Q: The target is a DUF1543 domain-containing protein from Neisseriales, possibly just one domain of it, with this sequence: MKLFIIHVGYYDYDIGMYELHSQFLVASDTAAAAKAKVMAKDVFKAKQMHIDGIQEINQVEGYSLSLQPSTQHIENKIYNYSEIKAL

The binder is an antibody Fv, numbered sequentially along each chain, and starts as: VH: EVQLQQSGPGLVKPSQTLSLTCAISGDSDSGDIVSWNWIRQSPSRGLEWLGRTYYHSKWKNDYAVSVKSRITINPDTSKNQFSLQLNSVTPEDTAVYYCARYSSKFLLGLQIKVQQVWGQGTMVTVSS VL: QAVVTQPASVSGSPGQSITISCTGTSSDVGNYRRFSWYQQHPGKAPKLIIYEVSIRPSGISYRFSGSKSGNTASLTISGLQAEDEANYYCSSSGKYRSFGGGTKVTVL

The two are predicted to dock like this:
Amino acid sequence: MKLFIIHVGYYDYDIGMYELHSQFLVASDTAAAAKAKVMAKDVFKAKQMHIDGIQEINQVEGYSLSLQPSTQHIENKIYNYSEIKAL
Amino acid sequence: EVQLQQSGPGLVKPSQTLSLTCAISGDSDSGDIVSWNWIRQSPSRGLEWLGRTYYHSKWKNDYAVSVKSRITINPDTSKNQFSLQLNSVTPEDTAVYYCARYSSKFLLGLQIKVQQVWGQGTMVTVSS
Amino acid sequence: QAVVTQPASVSGSPGQSITISCTGTSSDVGNYRRFSWYQQHPGKAPKLIIYEVSIRPSGISYRFSGSKSGNTASLTISGLQAEDEANYYCSSSGKYRSFGGGTKVTVL
Repeated sequence: MKLFIIHVGYYDYDIGMYELHSQFLVASDTAAAAKAKVMAKDVFKAKQMHIDGIQEINQVEGYSLSLQPSTQHIENKIYNYSEIKAL
Repeated sequence: EVQLQQSGPGLVKPSQTLSLTCAISGDSDSGDIVSWNWIRQSPSRGLEWLGRTYYHSKWKNDYAVSVKSRITINPDTSKNQFSLQLNSVTPEDTAVYYCARYSSKFLLGLQIKVQQVWGQGTMVTVSS
Repeated sequence: QAVVTQPASVSGSPGQSITISCTGTSSDVGNYRRFSWYQQHPGKAPKLIIYEVSIRPSGISYRFSGSKSGNTASLTISGLQAEDEANYYCSSSGKYRSFGGGTKVTVL
């Protein structure tokens, strides 16, 4: 089980008339499986997204990545601008 | 939890310019991709999207065909506001005017959020 | 230019499901045909309840669902409740946004 970043392009005509770019984080055994997971998402289909890049992330700043299954939900933390400024 | 607060006159004479302001307050998520919209509602035309402004390299506008020759939407980042000007108004421009913030966010692989925040509405009457 | 049409009214009893249709013209096919639904109670601004045909924004009850077949979008309200009595607008989006005429939902 590996970590992938799937880069996508799409248009959101509720926002504006320009191409947007976003990323999905995906846990998968292969790049092909990661691609398939992203293409199956409702939002990918609804926005008619396309994949413009795939990154397999195996090491960050000298640390090797290892993904472990979790039996409980662990919430990801999101910091807003005010919280970032207070760090 | 962004909030929008509208202001501007409720009565405008025919042939004059309608001017409304929408003030933005509260915290947004970092990385929001946003457009700033004006919509109006009347018994005769129902809901009618008038136009938007958004930033991509520079501020850009899209305006509804029906009002394109008369409308201007301007951001004012220094005051955290955006405005509507509609020139040469007639009684057919009588409506409740809404500002709205449309936003989208990608949460680094978790999900894409879509949100719309609407102002409280401003009744504008165009009458002598 | 997207033009969308809705029925003027729909009614149902508490606990039932109702469906509101929204039909666009064939000239609206392609990238400019995306459907959204809005709920509006009297005296209040419209509230987005469905976007991109079928996706609920955060905080919207699972009783609301959307679908599309051809040029017709549908909003379904399951488990109808008194608070669902409101006007409902469909909208198609693109370079220009278009709204339907609205459907008044009455809870009997």

What does the site look like?

A: It includes a target loop from Y11 to Y18, strand residues Y10, L20 and S22 to L25, a patch around V43 and K47, and the stretch from I78 to S82. All structures and binding outcomes here are computed, and none has been tested experimentally.

Q: Round 1 is heavy S35A, in CDR-H1. The serine hydrogen-bonds to the backbone of target D14 and rests against I15. How is the variant predicted to fare against the starting design?

A: About equally, so the start remains the working design. Alanine keeps the I15 contact without the hydrogen bond, while heavy D27 gains contacts with target N80 and S82. The serine's bond appears dispensable.

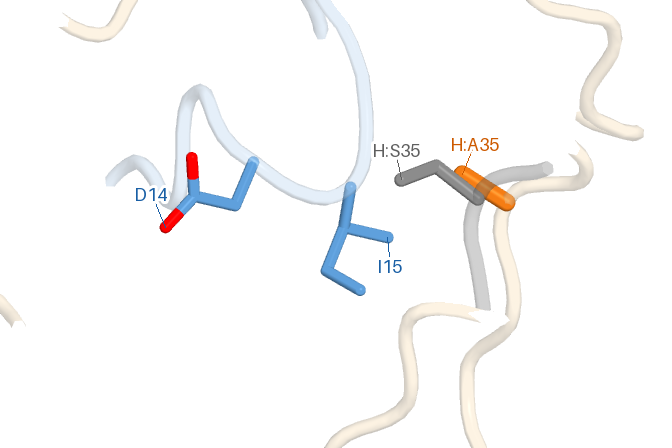
Heavy S35A beside target D14 and I15, with the old side chain gray, the new one orange and the target blue. Only one of the repeated predictions is pictured each time, with dashes for its possible hydrogen bonds; the text follows the consensus of the predictions, so the two can differ.

Q: Round 2 is heavy Y102L, in CDR-H3, where the tyrosine lies against target D14. Can it out-bind the working design?

A: No, the prediction is a tie, and tyrosine stays. Leucine also reaches D14, suggesting that this contact needs neither a ring nor a hydroxyl.

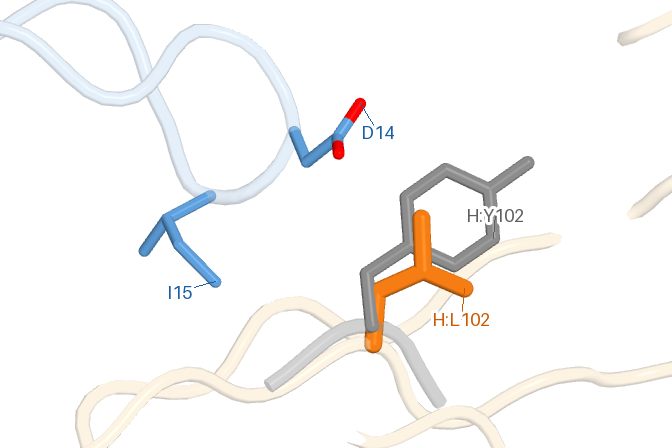
Heavy Y102L with target D14 and I15.

Q: Round 3 pairs heavy S35G with heavy Y54F. Serine 35 meets target D14 and I15, while the CDR-H2 tyrosine covers G16 and Y18 and hydrogen-bonds to the M17 backbone. Is this an improvement?

A: No, it's a predicted step backward, and both are dropped. The variant has no reliable placement on the target. Removing two hydroxyls may weaken its hold on the loop, but neither mutation can be blamed individually.

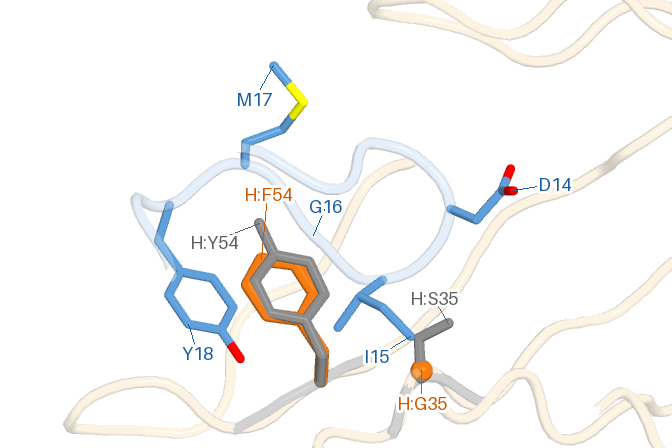
Heavy S35G and Y54F overlaid on the earlier pose, with target D14 through Y18.

Q: Round 4 brings heavy V34A and I112L. The valine grazes target I15, and the isoleucine sits against V43 and K47. With only these differences, would binding remain the same?

A: No, it is predicted to increase, and both enter the working design. The new residues keep the same partners. Elsewhere, heavy F106 gains target Y10 and M49 and heavy D27 bonds to S82, though heavy R52 loses its packing on G16. A subtle repacking may be responsible, with the credit undivided.

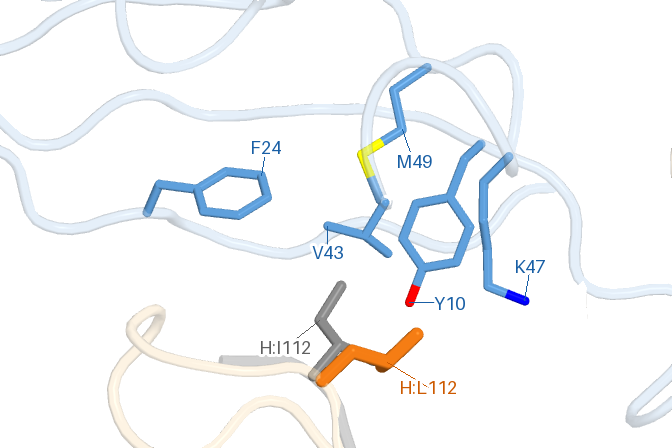
Heavy I112L with target Y10, F24, V43, K47 and M49.

Q: Round 5 is heavy F106Q with L110T. The phenylalanine nestles against target Y10, S22, F24 and M49, and the leucine skims L25 and N76. Could these cost the binder some grip?

A: No, the predicted grip stays as before, and neither is kept. Glutamine hydrogen-bonds to the backbone of target H21, and threonine just reaches F24. The new bond may offset the lost hydrophobic packing.

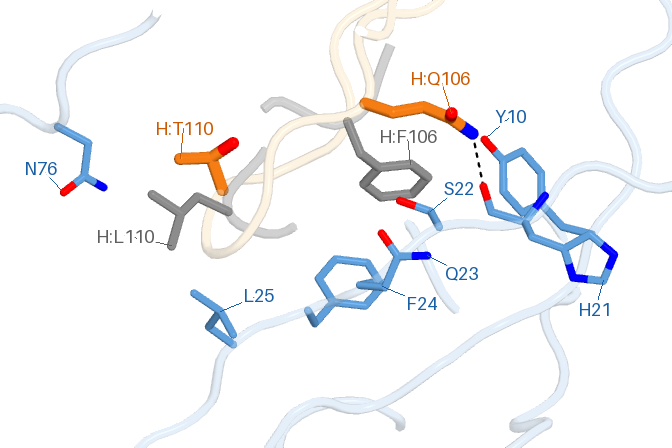
Heavy F106Q and L110T with target Y10, H21 through L25, and N76.

Q: Round 6 makes heavy R52Y and H56D in CDR-H2. The arginine hydrogen-bonds to the backbone of target Y13, and the histidine lies against Y18. How does the variant compare with the working design?

A: It is predicted to fare far worse and is discarded. No dependable pose emerges. Losing arginine and adding aspartate makes the binder more negative near a loop bearing target D12 and D14, which could hurt, as could losing either contact.

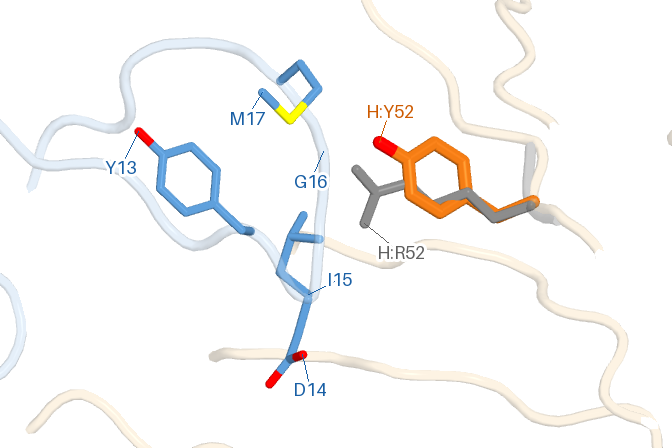
Heavy R52Y overlaid on the earlier pose, with target Y13 through M17.

Q: Round 7 combines heavy S104L and F106I. The serine only brushes target D12 and I15, while the phenylalanine contacts Y10, S22, F24 and M49. Can this variant out-bind the working design?

A: Yes, in the predictions it can, and both are carried forward. Leucine packs against target Y10, D12 and I15, isoleucine retains S22 and F24, and light R34 loses contact with Y13. Leucine plausibly fills space that serine left open, although this round cannot separate the mutations.

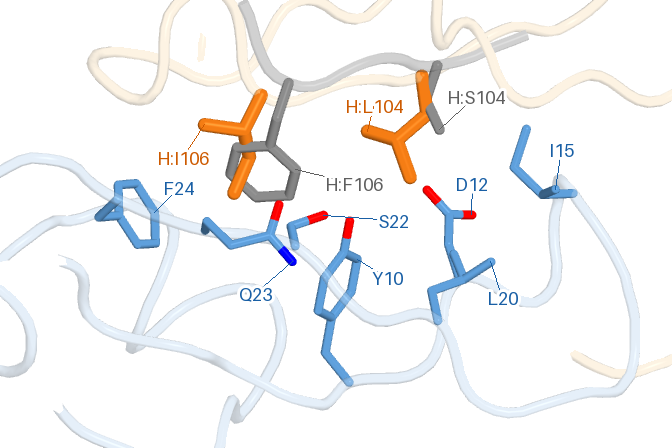
Heavy S104L and F106I with target Y10, D12, I15, L20 and S22 through F24.

Q: Round 8 is heavy S35N with L112Y. The serine engages target D14 and I15, and the leucine leans on V43 and K47. Is that an improvement?

A: No, predicted binding takes a step backward, so neither stays. Asparagine bonds to the backbones of target D14 and I15, and tyrosine keeps leucine's partners. However, heavy L104 loses Y10 and D12, and light R34 nears the like-charged target K47. The larger side chains may displace their neighbors, outweighing the added bonding.

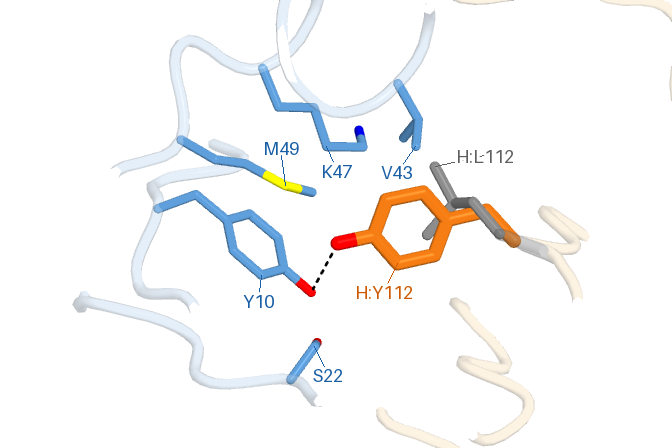
Heavy L112Y with target Y10, S22, V43, K47 and M49.

Q: Round 9 is heavy Y102R, replacing the tyrosine that rests on target D14. If that were the only difference, would binding remain the same?

A: No, it is expected to decrease, and tyrosine remains. Arginine forms a salt bridge with target D14 and contacts I15, but heavy L104 loses D12. Light R97 pairs with D14 from the start, so another positive charge may not repay the cost of shedding its water.

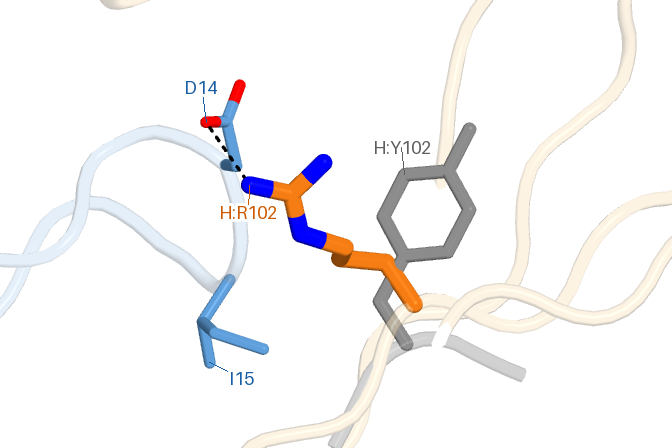
Heavy Y102R with target D14 and I15.

Q: Round 10 is heavy I106F, at the isoleucine touching target S22 and F24. Could this reversion cost any grip?

A: No, the modelled grip is about the same, and isoleucine stays. Phenylalanine regains target Y10 and M49 with no net benefit. Since either residue serves here, S104L probably supplied the gain in round 7.

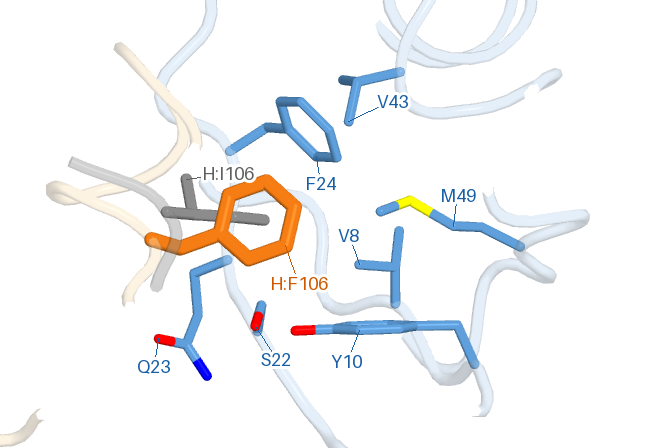
Heavy I106F with target V8, Y10, S22 through F24, V43 and M49.

Q: Round 11 is heavy L110G. This leucine makes only glancing contact with target F24, L25, K41 and N76. How does the variant fare?

A: It is predicted to fare better and becomes the working design. Glycine itself hardly touches the target, but heavy L108 gains packing on Q23 and a backbone-to-backbone hydrogen bond with L25, and heavy I106 reaches Y10. Glycine's small size and flexibility probably let CDR-H3 settle along the target strand.

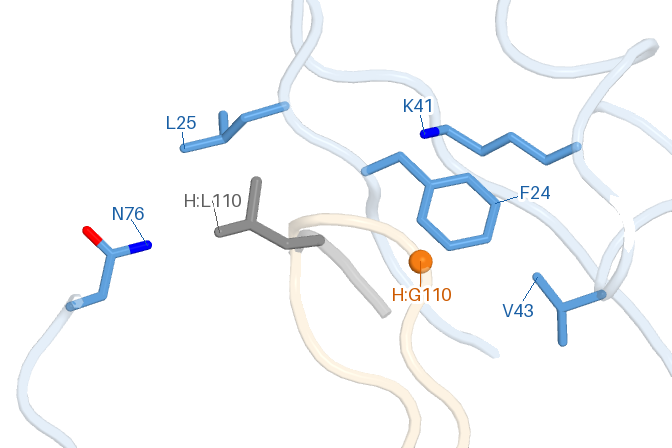
Heavy L110G with target F24, L25, K41, V43 and N76.

Q: Round 12 joins heavy S28D and S35L. Serine 28 skims target N80 and Y81, and serine 35 bonds to the D14 backbone and touches I15. Can the pair out-bind the working design?

A: No, it falls far short in the predictions and is set aside. Aspartate grazes target Y81, and leucine keeps I15 but loses the hydrogen bond. Alanine tolerated that loss, so leucine's bulk or aspartate's charge is a likelier cause.

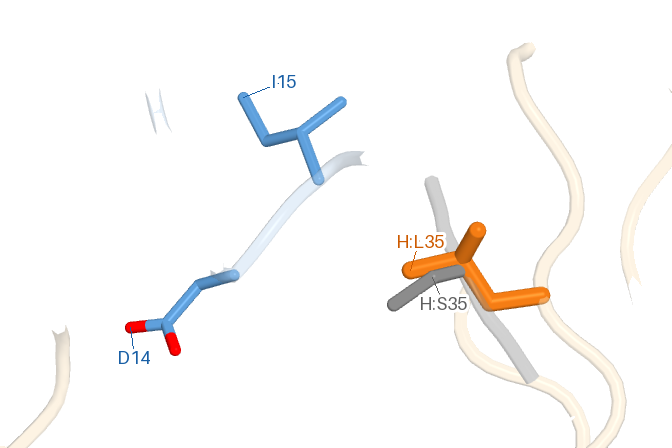
Heavy S35L with target D14 and I15.

Q: Round 13 applies heavy S35A to the current working design, whose serine still engages target D14 and I15. Is it an improvement here?

A: No, predicted binding is on par, so serine stays. Alanine keeps target I15, which heavy Y102 now also contacts. Small size seems to matter more here than the hydroxyl.

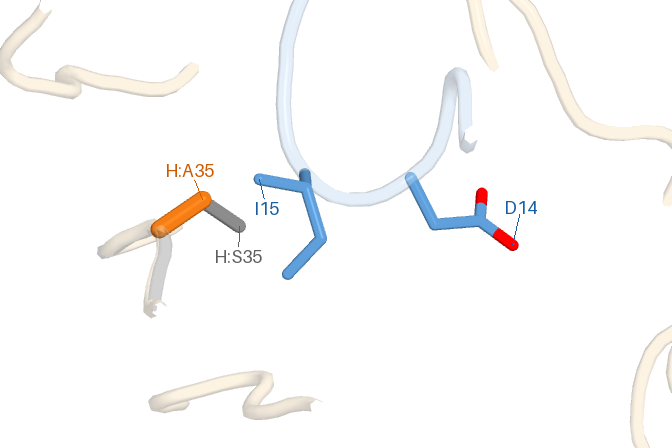
Heavy S35A with target D14 and I15.

Q: Round 14 is heavy K60H with G109T. The lysine has no lasting target contact, and the glycine's backbone hydrogen-bonds to target K41. Would binding remain the same?

A: Yes, roughly the same by prediction, and neither is adopted. Histidine makes no lasting contact either. Threonine loses the bond and only brushes target K41 and N76, while heavy I106 picks up S22, perhaps compensating.

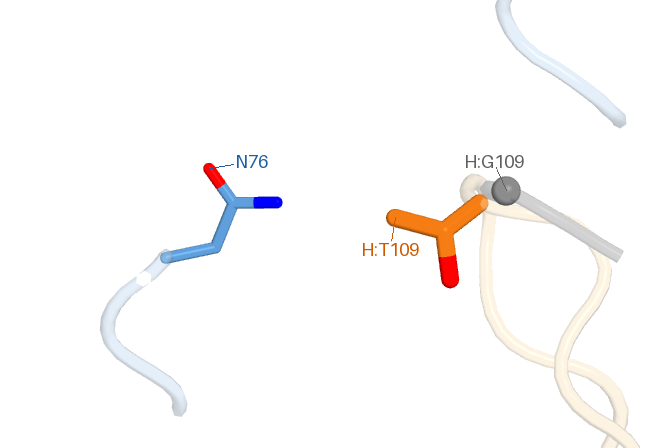
Heavy G109T with target N76.

Q: Round 15 makes heavy D27N and Y55F. The aspartate touches and hydrogen-bonds to target S82, and the tyrosine grazes Y18. Could these loosen the grip?

A: No, the computed grip holds about steady, and the working design is unchanged. Asparagine preserves the S82 bond, suggesting that it needs no charge, and phenylalanine still grazes Y18. Light-chain gains at target Y11 and D14 accompany heavy-chain losses at I78 and Y79.

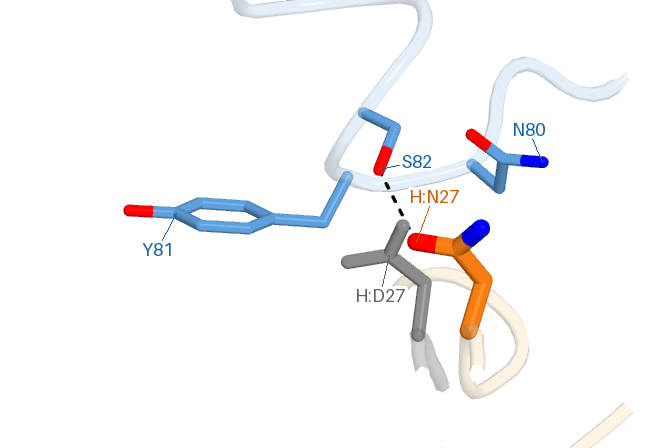
Heavy D27N with target N80, Y81 and S82.

Q: Round 16 is heavy K58R with S103A. The lysine makes no consistent target contact, and the serine only skims target I15. How does this variant compare?

A: About equally in the predictions, so neither is retained. The contacts are essentially unchanged, as one might expect of conservative swaps at barely engaged positions.

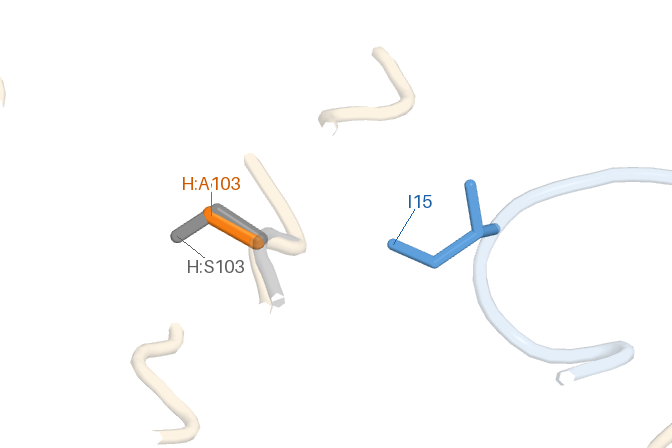
Heavy S103A with target I15.

Q: Round 17 combines heavy L108Y and G110F. The leucine lies against target Q23 and L25, bonding backbone to backbone with L25, while the glycine lightly touches F24, K41 and V43. Can this out-bind the working design?

A: No, it is predicted to fall short, and both are dropped. Tyrosine only grazes target L25, and the strand hydrogen bond disappears. Phenylalanine's backbone bonds to target K41, but heavy G109 loses its own bond there and heavy I106 loses Y10. The rings probably unseat CDR-H3, though their effects cannot be separated.

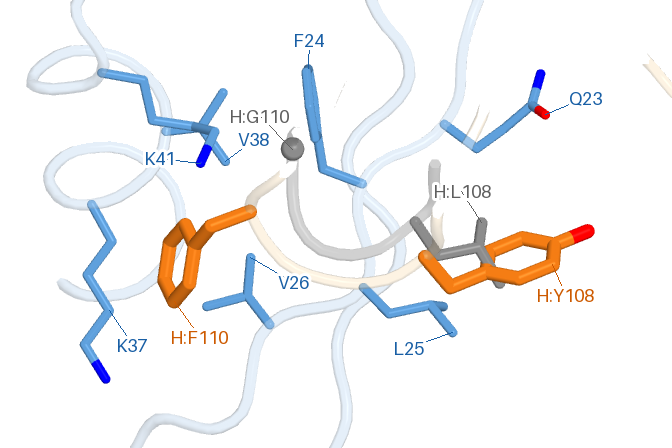
Heavy L108Y and G110F with target Q23 through V26, K37, V38 and K41.

Q: Which design is best overall?

A: The one from round 11, carrying heavy V34A, S104L, F106I, L110G and I112L. Its predicted binding is far better than the start's, with moderate confidence in the modelled interface. Its sequence is: VH: EVQLQQSGPGLVKPSQTLSLTCAISGDSDSGDIASWNWIRQSPSRGLEWLGRTYYHSKWKNDYAVSVKSRITINPDTSKNQFSLQLNSVTPEDTAVYYCARYSLKILLGGQLKVQQVWGQGTMVTVSS VL: QAVVTQPASVSGSPGQSITISCTGTSSDVGNYRRFSWYQQHPGKAPKLIIYEVSIRPSGISYRFSGSKSGNTASLTISGLQAEDEANYYCSSSGKYRSFGGGTKVTVL

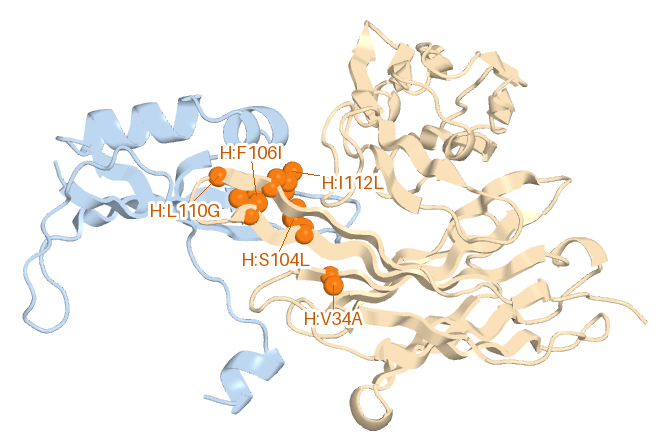
The final complex, with the target pale blue, the binder pale orange and side chains that differ from the start as orange spheres.

Q: What does this target want from a binder?

A: The predictions favor a CDR-H3 that fits closely against the target's loop and strand. That means leucine at heavy 104 against Y10, D12 and I15, leucine at heavy 108 along Q23 and L25, glycine at heavy 110, and leucine at heavy 112 against V43. Heavy 106, beside F24, accepts isoleucine or phenylalanine, and even glutamine when tried with L110T.

Around the target loop, they favor serine or alanine at heavy 35, tyrosine or leucine at heavy 102, and keeping heavy R52, Y54 and H56, although those three were only changed in pairs of mutations. Heavy 27 can bond to target S82 as aspartate or asparagine. Light R97 and E52 form salt bridges with target D14 and K47, but were never varied.

The predictions disfavor arginine at heavy 102 and, less certainly because the mutations came paired, larger residues or glycine at heavy 35, aspartate at heavy 28 or 56, and aromatic rings at heavy 108, 110 or 112. An added polar bond is a poor trade here when it comes with disturbed packing nearby.